The binder covered a surface of the UPF0102 protein E4695_05495, from Alcaligenaceae, where a loop lies beside a helix. The loop offered a proline and a phenylalanine, while the helix mixed nonpolar side chains with glutamine and arginine. All structures and outcomes described here were computed, and none was measured.

Target sequence: MSQPFTPAALARLAQRRALQRRTRGGNTQPKHLRQSPTQRIGQRYEDRAAQYLQEQGLCILTRNATSPFGEIDLIATDQHTLVFVEVRYRHHAYFDGAAASVNRSKQQRIRLSASFLLSHLCQQHFGGKLPPCRFDVVAFTDAELLWIPDAFT

Starting binder, a minibinder of 89 residues: SFKPVQTMVNPLKIIAEGLGKKKRKQLEAVIKELEKYAGITDPKEFLEFSESKELKEILKKVEPIISPENFKGILKAAEHHVQEAEALL

Backbone model:
């Protein structure tokens, strides 16, 4: 029998209050100036995706939004719809669903992150009301950008 | 508005959708237990709930059903709601 949820896990929840007082502000330290080569490549694709979506009429609300379940690359509005965007790049990828698709595990992480962020986004941008939501993918291959609105639910 | 328990329920429902049939039913039963507290909107009441035996038992039932990674996320989300409640007081 694992003991993390008997006294230890329950004490951990109570102990988080004490640790939170010491670490509450530490999560705000900037890291954007110390990116690895892989992070710089991903950042360039995210920048291109944001620019493309803006050209299509979307308004970018947030980039690289973090949650306890992961990150969301871009959050935007399309008229009154809240749009969560996953940006992907793939060498030699072809569309057949699999190349541009987001696997089920990653879809779950994105849905969990969106669910966590939703209350704040609604308050900040929708007057506290729940808007229609959707999940988009912007996929890059060597030769092209592919925007898939409503790529998964 | 401050509805921290409902906000804890929502990710558990998403996780349940990704489980096999047996584990999904197990988690849904625990979600119903947690939903009994979804009406908490008072920050002080939520802080008391966050340290209660009731929440501890619920979390004890959740952990063996879901992945360790997802459980860690649930705990971090609960921590966020505790911080939010403290800020409202």
């Amino acid at each position: 029998m694992s003991q993390p949820f008997t006294p230890a896990a329950l004490a951990r929840l109570a102990q988080r209050r004490a640790l939170q007082r010491r670490t509450r502000g530490g999560n705000t330290q900037p890291k954007h100036l110390r990116q690895s080569p892989t992070q710089r490549i991903g950042q360039r694709y995210e920048d291109r995706a944001a620019q493309y979506l803006q050209e299509q009429g979307l308004c970018i609300l947030t980039r690289n939004a973090t949650s306890p379940f992961g990150e969301i690359d871009l959050i935007a509005t399309d008229q009154h719809t809240l749009v969560f965007v996953e940006v992907r790049y793939r060498h030699h990828a072809y569309f057949d669903g699999a190349a541009a698709s987001v696997n089920r595990s990653k879809q779950q992480r994105i849905r969990l992150s969106a669910s966590f962020l939703l209350s704040h986004l609604c308050q900040q941008h929708f007057g506290g009301k729940l808007p229609p939501c959707r999940f988009d993918v912007v996929a890059f291959t060597d030769a092209e950008l592919l925007w898939i609105p409503d790529a998964f639910t | 508005s401050f509805k921290p328990v409902q906000t804890m329920v929502n990710p558990l429902k998403i996780i349940a959708e990704g489980l096999g049939k047996k584990k999904r039913k197990q988690l849904e039963a625990v979600i119903k237990e947690l939903e009994k507290y979804a009406g908490i909107t008072d920050p002080k009441e939520f802080l008391e709930f966050s340290e209660s035996k009731e929440l501890k038992e619920i979390l004890k039932k959740v952990e063996p059903i879901i992945s360790p990674e997802n459980f860690k996320g649930i705990l971090k989300a609960a921590e966020h709601h505790v911080q939010e409640a403290e800020a409202l007081l």

The starting model gripped the target with helices 1 and 5. On helix 1, Pro11 rested on the target's Phe69, Ile14 on Arg111 and Leu112, and Ile15 on Leu112. On helix 5, Glu69 formed a salt bridge with the target's Arg109, and Asn70 hydrogen-bonded to Gln108 and Arg109. The binder's Ile74, Lys76, Ala77 and His80 together covered the target's Pro68, Phe69 and Phe116. In each round, changes were made to the incumbent, the best design so far, and the variant was compared with it.

## Round 1: P11R and L75E

P11R replaced the proline lying against the target's Phe69, and L75E replaced a helix 5 leucine that had no lasting contact with the target.

The modelled interaction became much weaker, and the starting design stayed. The variant could not be placed reliably on the target. A long, charged arginine probably suited the aromatic patch poorly, although exchanging leucine for glutamate could also have disturbed the binder's own packing.

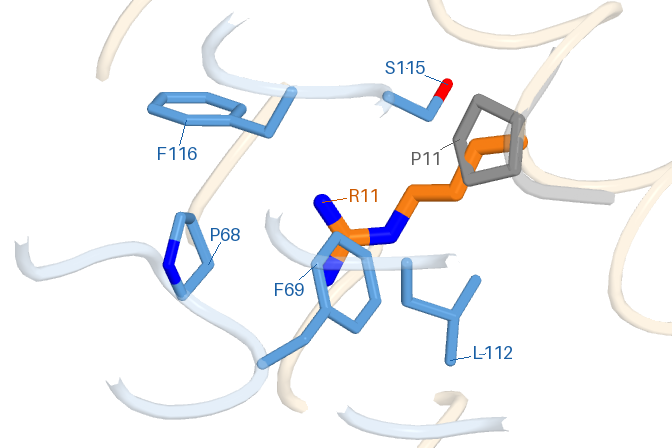
P11R laid onto the earlier pose near the target's Phe69, Leu112 and Phe116, with the old side chain gray, the new one orange and target residues blue, as in all the close-ups. In every panel, a dashed line is a polar contact in that particular model; the text follows the consensus of the predictions, so the two can differ.

## Round 2: K56L and E63I

K56L and E63I exchanged charged residues on helix 4 for nonpolar ones. Neither Lys56 nor Glu63 had consistently touched the target.

This pair weakened the modelled interaction and was dropped. Leu56 only grazed the target's Leu10, Ile63 found no partner, and the binder shifted, losing the hydrogen bond from its Asn70 to the target's Gln108. The added nonpolar surface apparently had too little to pack against.

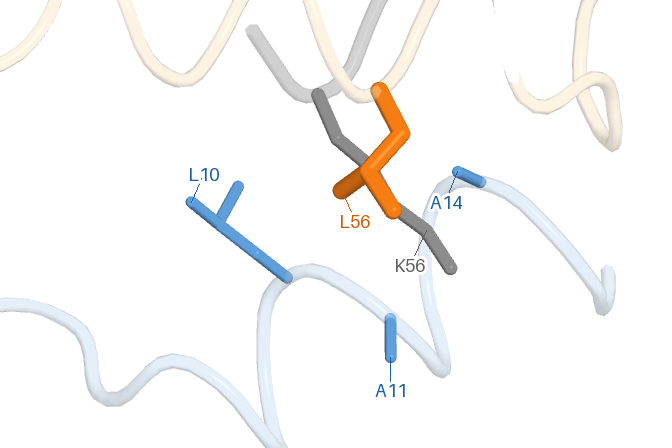
K56L with the target's Leu10, Ala11 and Ala14.

## Round 3: I14L, E69N and F71G

I14L altered the side chain resting on the target's Arg111 and Leu112, and E69N removed the charge paired with Arg109. F71G took away a ring that had no regular target contact.

A much weaker modelled interaction left the incumbent in place. Leu14 kept its packing partners and gained a backbone hydrogen bond with the target's Gln108, but Asn69 scarcely reached Arg109, and Asn70 lost its bond to Gln108. In the shifted pose, Gly71 brushed the target's Pro4 and Phe5, the binder's Glu51 met the target's Ala14, and its Leu59 and Lys60 met Leu10. These additions evidently did not compensate. The missing salt bridge was a plausible cause, as was a flexible glycine within helix 5.

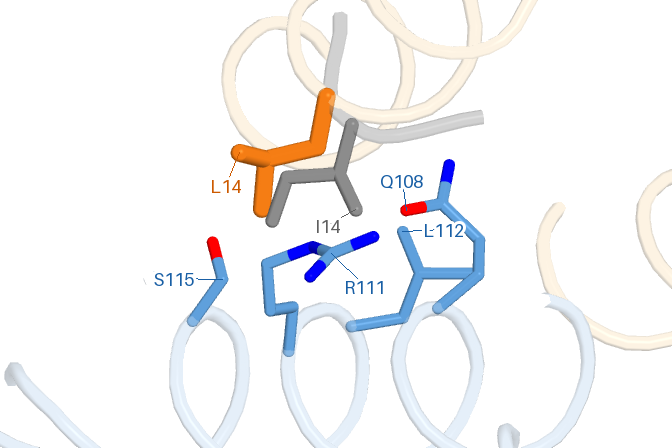
I14L with the target's Gln108, Arg111, Leu112 and Ser115.

## Round 4: L59Q, K76F and E79L

L59Q changed a leucine that lightly touched the target's Leu13. K76F put a ring where lysine had lain against the target's Pro68, and E79L replaced a glutamate with no stable contact.

The modelled interaction weakened sharply, so none of these changes was kept. With no dependable pose, the cause was uncertain. Aromatic rings often pack well on proline, but a rigid phenylalanine may have fitted this spot less easily than a flexible lysine.

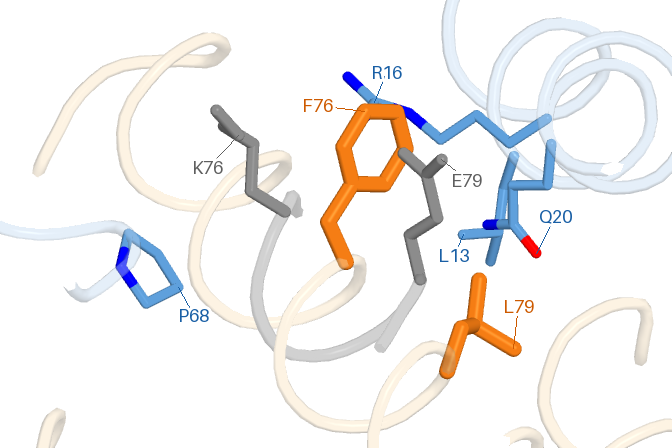
K76F and E79L laid onto the earlier pose, with the target's Leu13, Arg16, Gln20 and Pro68.

## Round 5: K3P and Q83N

K3P fell in a loop near the binder's N terminus, and Q83N shortened a side chain on helix 5. Neither original residue had engaged the target steadily.

The modelled interaction was essentially unchanged, and the incumbent was retained. The new residues also stayed clear of the target. The pose shifted and the binder's Asn70 lost its hydrogen bond to Gln108, which suggested that this bond alone was not decisive.

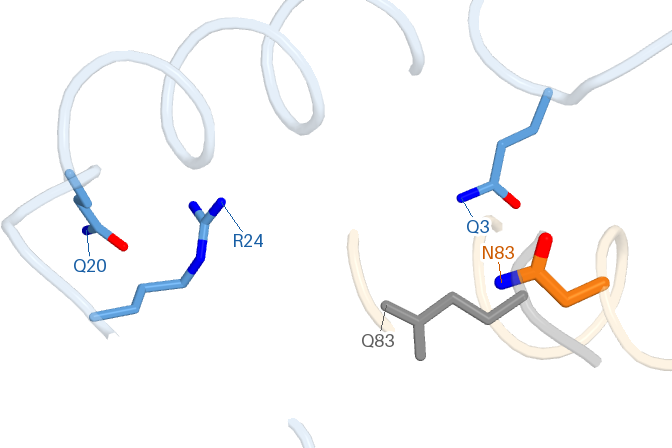
Q83N with the target's Gln3, Gln20 and Arg24.

## Round 6: K56M, G73Y and A77V

K56M replaced a lysine with no lasting target contact. G73Y enlarged a glycine that skimmed the target's Pro68 and Phe69, and A77V enlarged an alanine nestled against Pro68, Phe69 and Phe116.

The result was a far weaker modelled interaction, and the variant was discarded. No trustworthy pose emerged. Small residues at binder positions 73 and 77, a turn apart, had probably let helix 5 approach the target loop closely, and added bulk could have prevented this. Valine also favors helices less than alanine does.

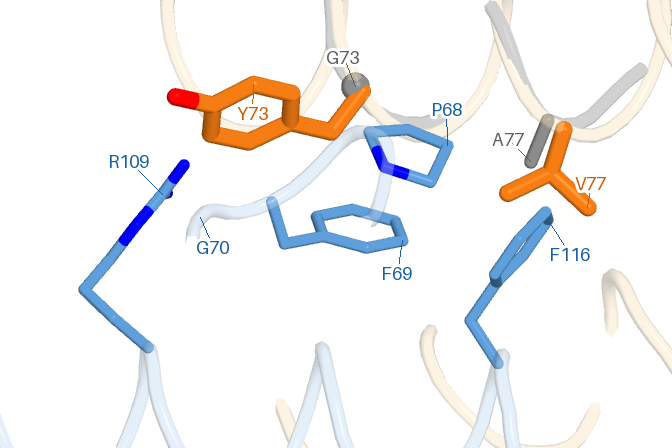
G73Y and A77V laid onto the earlier pose near the target's Pro68, Phe69 and Phe116.

## Round 7: I15H, K60F and A77Y

I15H put a polar ring in place of the isoleucine on the target's Leu112. K60F changed a lysine without a regular partner, and A77Y replaced the alanine against the target's Pro68, Phe69 and Phe116.

The incumbent stayed, as the modelled interaction became far weaker. The complex again lacked a credible pose. Histidine could have spoiled a nonpolar contact and tyrosine could have crowded the loop, but their effects could not be separated.

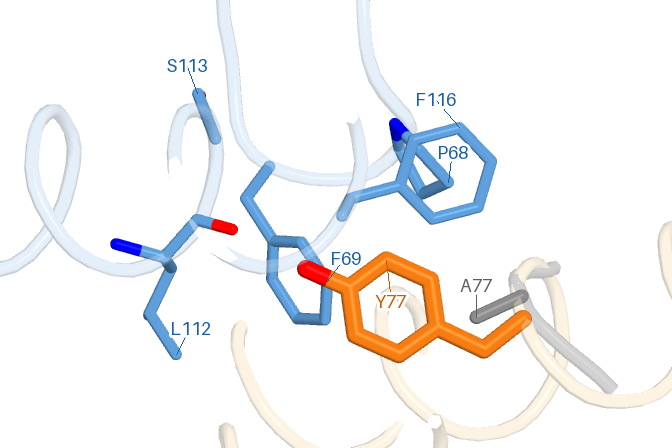
A77Y laid onto the earlier pose near the target's Pro68, Phe69 and Phe116.

## Round 8: I14L and K56Y

I14L moved the branch point of the side chain lying on the target's Arg111 and Leu112. K56Y placed a ring on helix 4, where lysine had made no steady contact.

Together they greatly weakened the modelled interaction and were set aside. Leu14 still met the same partners, while Tyr56 packed on the target's Phe5 and Leu10, and the binder adopted a different pose. Tyrosine may have drawn it toward a less favorable arrangement. However, both variants carrying I14L had fared badly, so the shape of isoleucine may also have mattered.

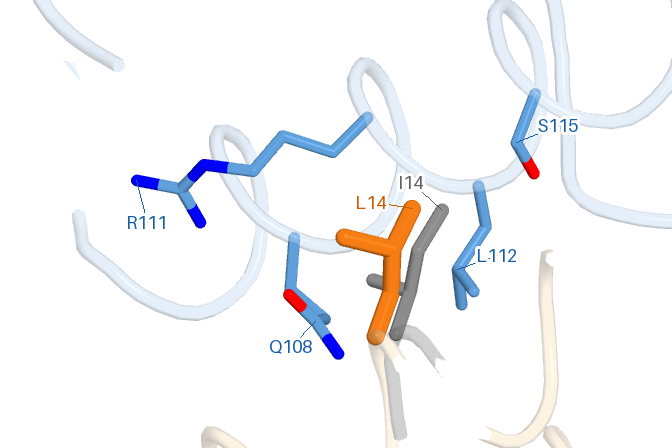
I14L with the target's Gln108, Arg111, Leu112 and Ser115.

## Round 9: L59W, F71Y and A78K

L59W enlarged the leucine that grazed the target's Leu13. F71Y and A78K changed helix 5 residues that had no consistent target contact.

The modelled interaction grew stronger, and this variant became the incumbent, carrying all three changes forward. The pose shifted, yet none of the new side chains touched the target steadily, so the contacts did not explain the gain. An effect on the binder's own helix packing was possible.

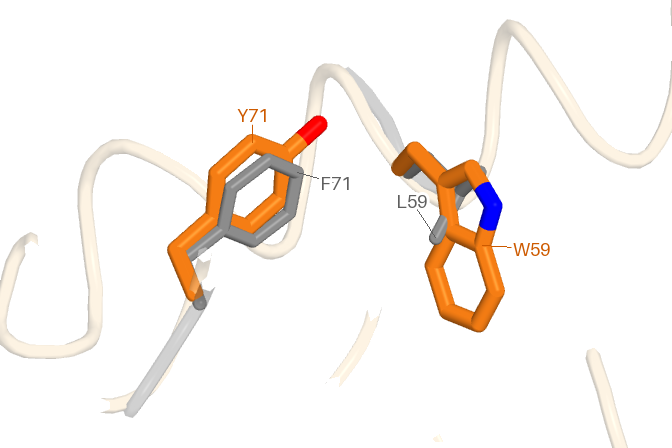
L59W and F71Y, with the old binder laid onto the new pose and no target residue close enough to be drawn.

## Round 10: K76L and A77Y

K76L replaced the lysine on the target's Pro68, and A77Y replaced the neighboring alanine, which touched Pro68, Phe69 and Phe116.

Against the new incumbent, the modelled interaction was much weaker, and both changes were dropped. Leu76 still packed on the target's Pro68. Tyr77 reached Phe69 and Phe116 but lost Pro68 as the binder shifted. Every enlargement at position 77 had accompanied a large loss, consistent with a tight space, although none was tested alone.

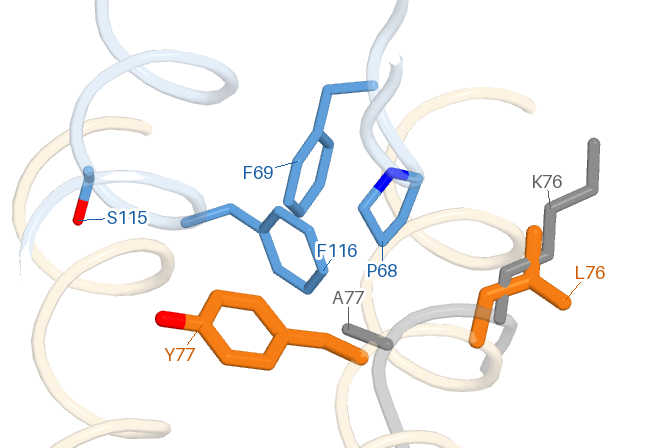
A77Y and K76L with the target's Pro68, Phe69, Ser115 and Phe116.

## Round 11: K76Q, E84R and L88F

K76Q removed the charge from the residue on the target's Pro68. E84R reversed the charge of a glutamate that brushed the target's Pro7, and L88F changed a leucine with no stable contact.

A weaker modelled interaction followed, and the incumbent stood. Gln76 kept the Pro68 contact in a shifted pose, while neither Arg84 nor Phe88 engaged the target. The contacts offered little explanation, though added positive charge may have been unhelpful against this arginine-rich protein.

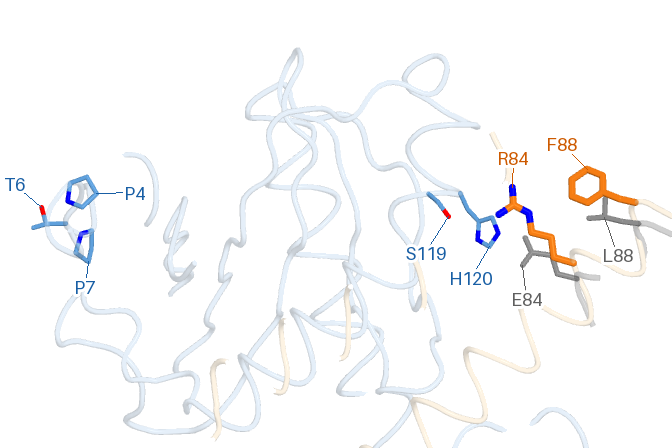
E84R and L88F with the target's Pro4, Pro7, Ser119 and His120.

## Round 12: P11A and G18D

P11A replaced the proline on the target's Phe69 with another small, nonpolar residue. G18D added an acidic side chain where glycine had only just reached the target's Gln108.

The modelled interaction strengthened, and both changes entered the incumbent. With a shift in pose, Ala11 preserved the Phe69 contact. Asp18 packed against the target's Arg104, formed a salt bridge with it and hydrogen-bonded to Gln108. A short carboxylate suited this basic, polar patch and offered the likeliest explanation, although alanine may also have helped by steadying helix 1.

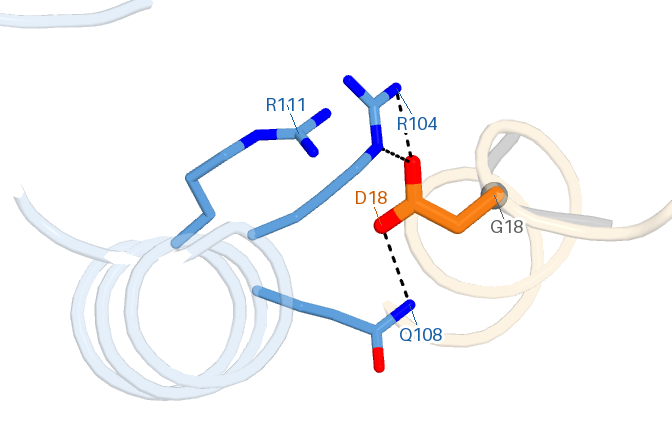
G18D with the target's Arg104, Gln108 and Arg111.

## Round 13: E17Y and D18A

E17Y replaced a glutamate with no lasting target contact, and D18A trimmed away the carboxylate that engaged the target's Arg104 and Gln108.

The modelled interaction became far weaker, so the incumbent was kept. Tyr17 found no partner, Ala18 merely brushed Gln108, and the binder shifted, also losing the bond from Asn70 to Gln108. This supported a role for Asp18, though the loss of Glu17's charge beside a basic surface could have contributed.

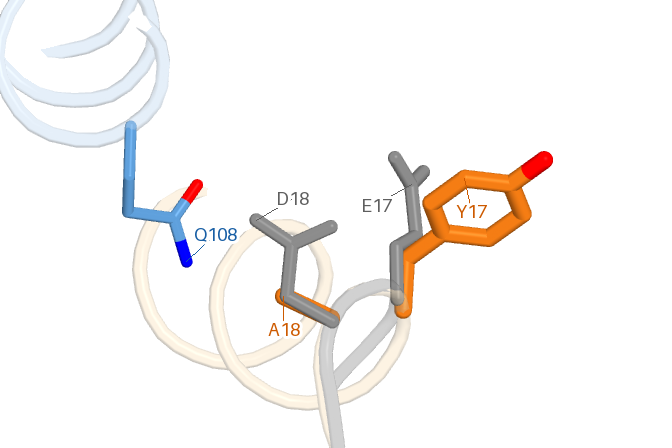
D18A and E17Y with the target's Gln108, the old binder laid onto the new pose.

## Round 14: E17V and D18Y

E17V put a branched, nonpolar residue in place of the unpaired glutamate. D18Y exchanged the aspartate bound to the target's Arg104 and Gln108 for an aromatic residue.

This variant was discarded after a large drop in the strength of the modelled interaction. In a shifted pose, Val17 grazed the target's Arg104 and Arg111, while Tyr18 packed on Arg104 and Gln108 and hydrogen-bonded to Arg111. The salt bridge was gone, and neutral contacts apparently could not make up for the lost negative charges.

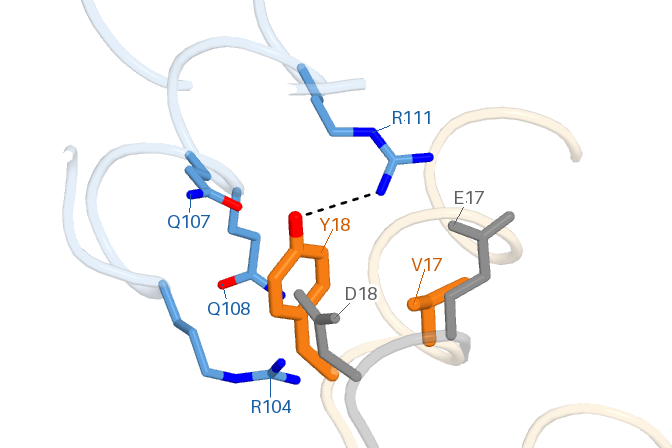
D18Y and E17V with the target's Arg104, Gln107, Gln108 and Arg111.

## Round 15: D18W and G73F

D18W replaced the aspartate paired with the target's Arg104 and Gln108, and G73F added a ring to the glycine that skimmed Pro68 and Phe69.

The modelled interaction was much weaker, and neither change was kept. The binder took a different pose, with Trp18 on the target's Phe116 and His120, and Phe73 on Phe69, Ser115 and Phe116. Losing the salt bridge while crowding the loop probably made the earlier arrangement unfavorable.

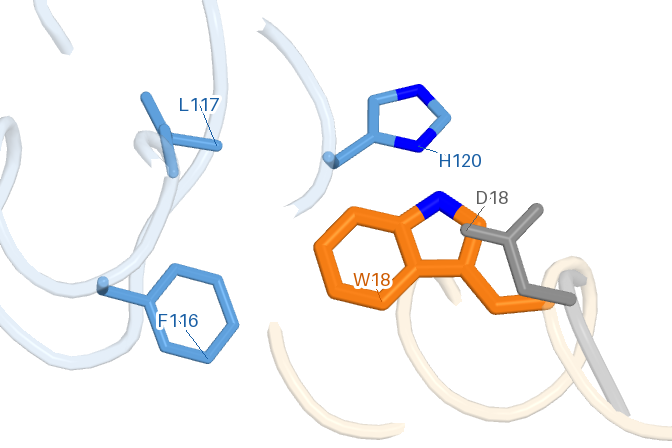
D18W with the target's Phe116, Leu117 and His120, the old binder laid onto the new pose.

## The final design

The best design came from round 12 and carried P11A, G18D, L59W, F71Y and A78K. Its modelled interaction was stronger than that of the starting binder, and its interface was predicted with confidence.

Final sequence: SFKPVQTMVNALKIIAEDLGKKKRKQLEAVIKELEKYAGITDPKEFLEFSESKELKEIWKKVEPIISPENYKGILKAKEHHVQEAEALL

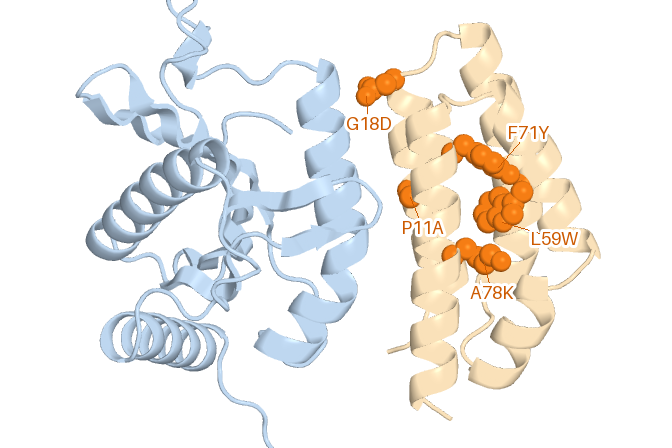
The final complex, with the target pale blue, the binder pale orange and side chains that differ from the start as orange spheres.

On helix 1, the predictions favored a small, nonpolar residue at position 11 against the target's Phe69, and the original isoleucines at 14 and 15 over Leu112. At position 18 they favored aspartate, engaging the target's Arg104 and Gln108. On helix 5, the preferred designs kept Glu69 and Asn70 as acidic and polar partners for the target's Arg109 and Gln108. They also kept Gly73 and Ala77 small, with Ile74, Lys76 and His80 completing the cover over the target's Pro68, Phe69 and Phe116.

Because changes always came in groups, these preferences remained inferences. The predictions disfavored bulk at binder positions 73 and 77, arginine at 11, loss of the acids at 18 and 69, and nonpolar or aromatic replacements for Lys56. Overall, they favored a close, nonpolar fit over the target's loop and Leu112, with carboxylates placed to meet Arg104 and Arg109.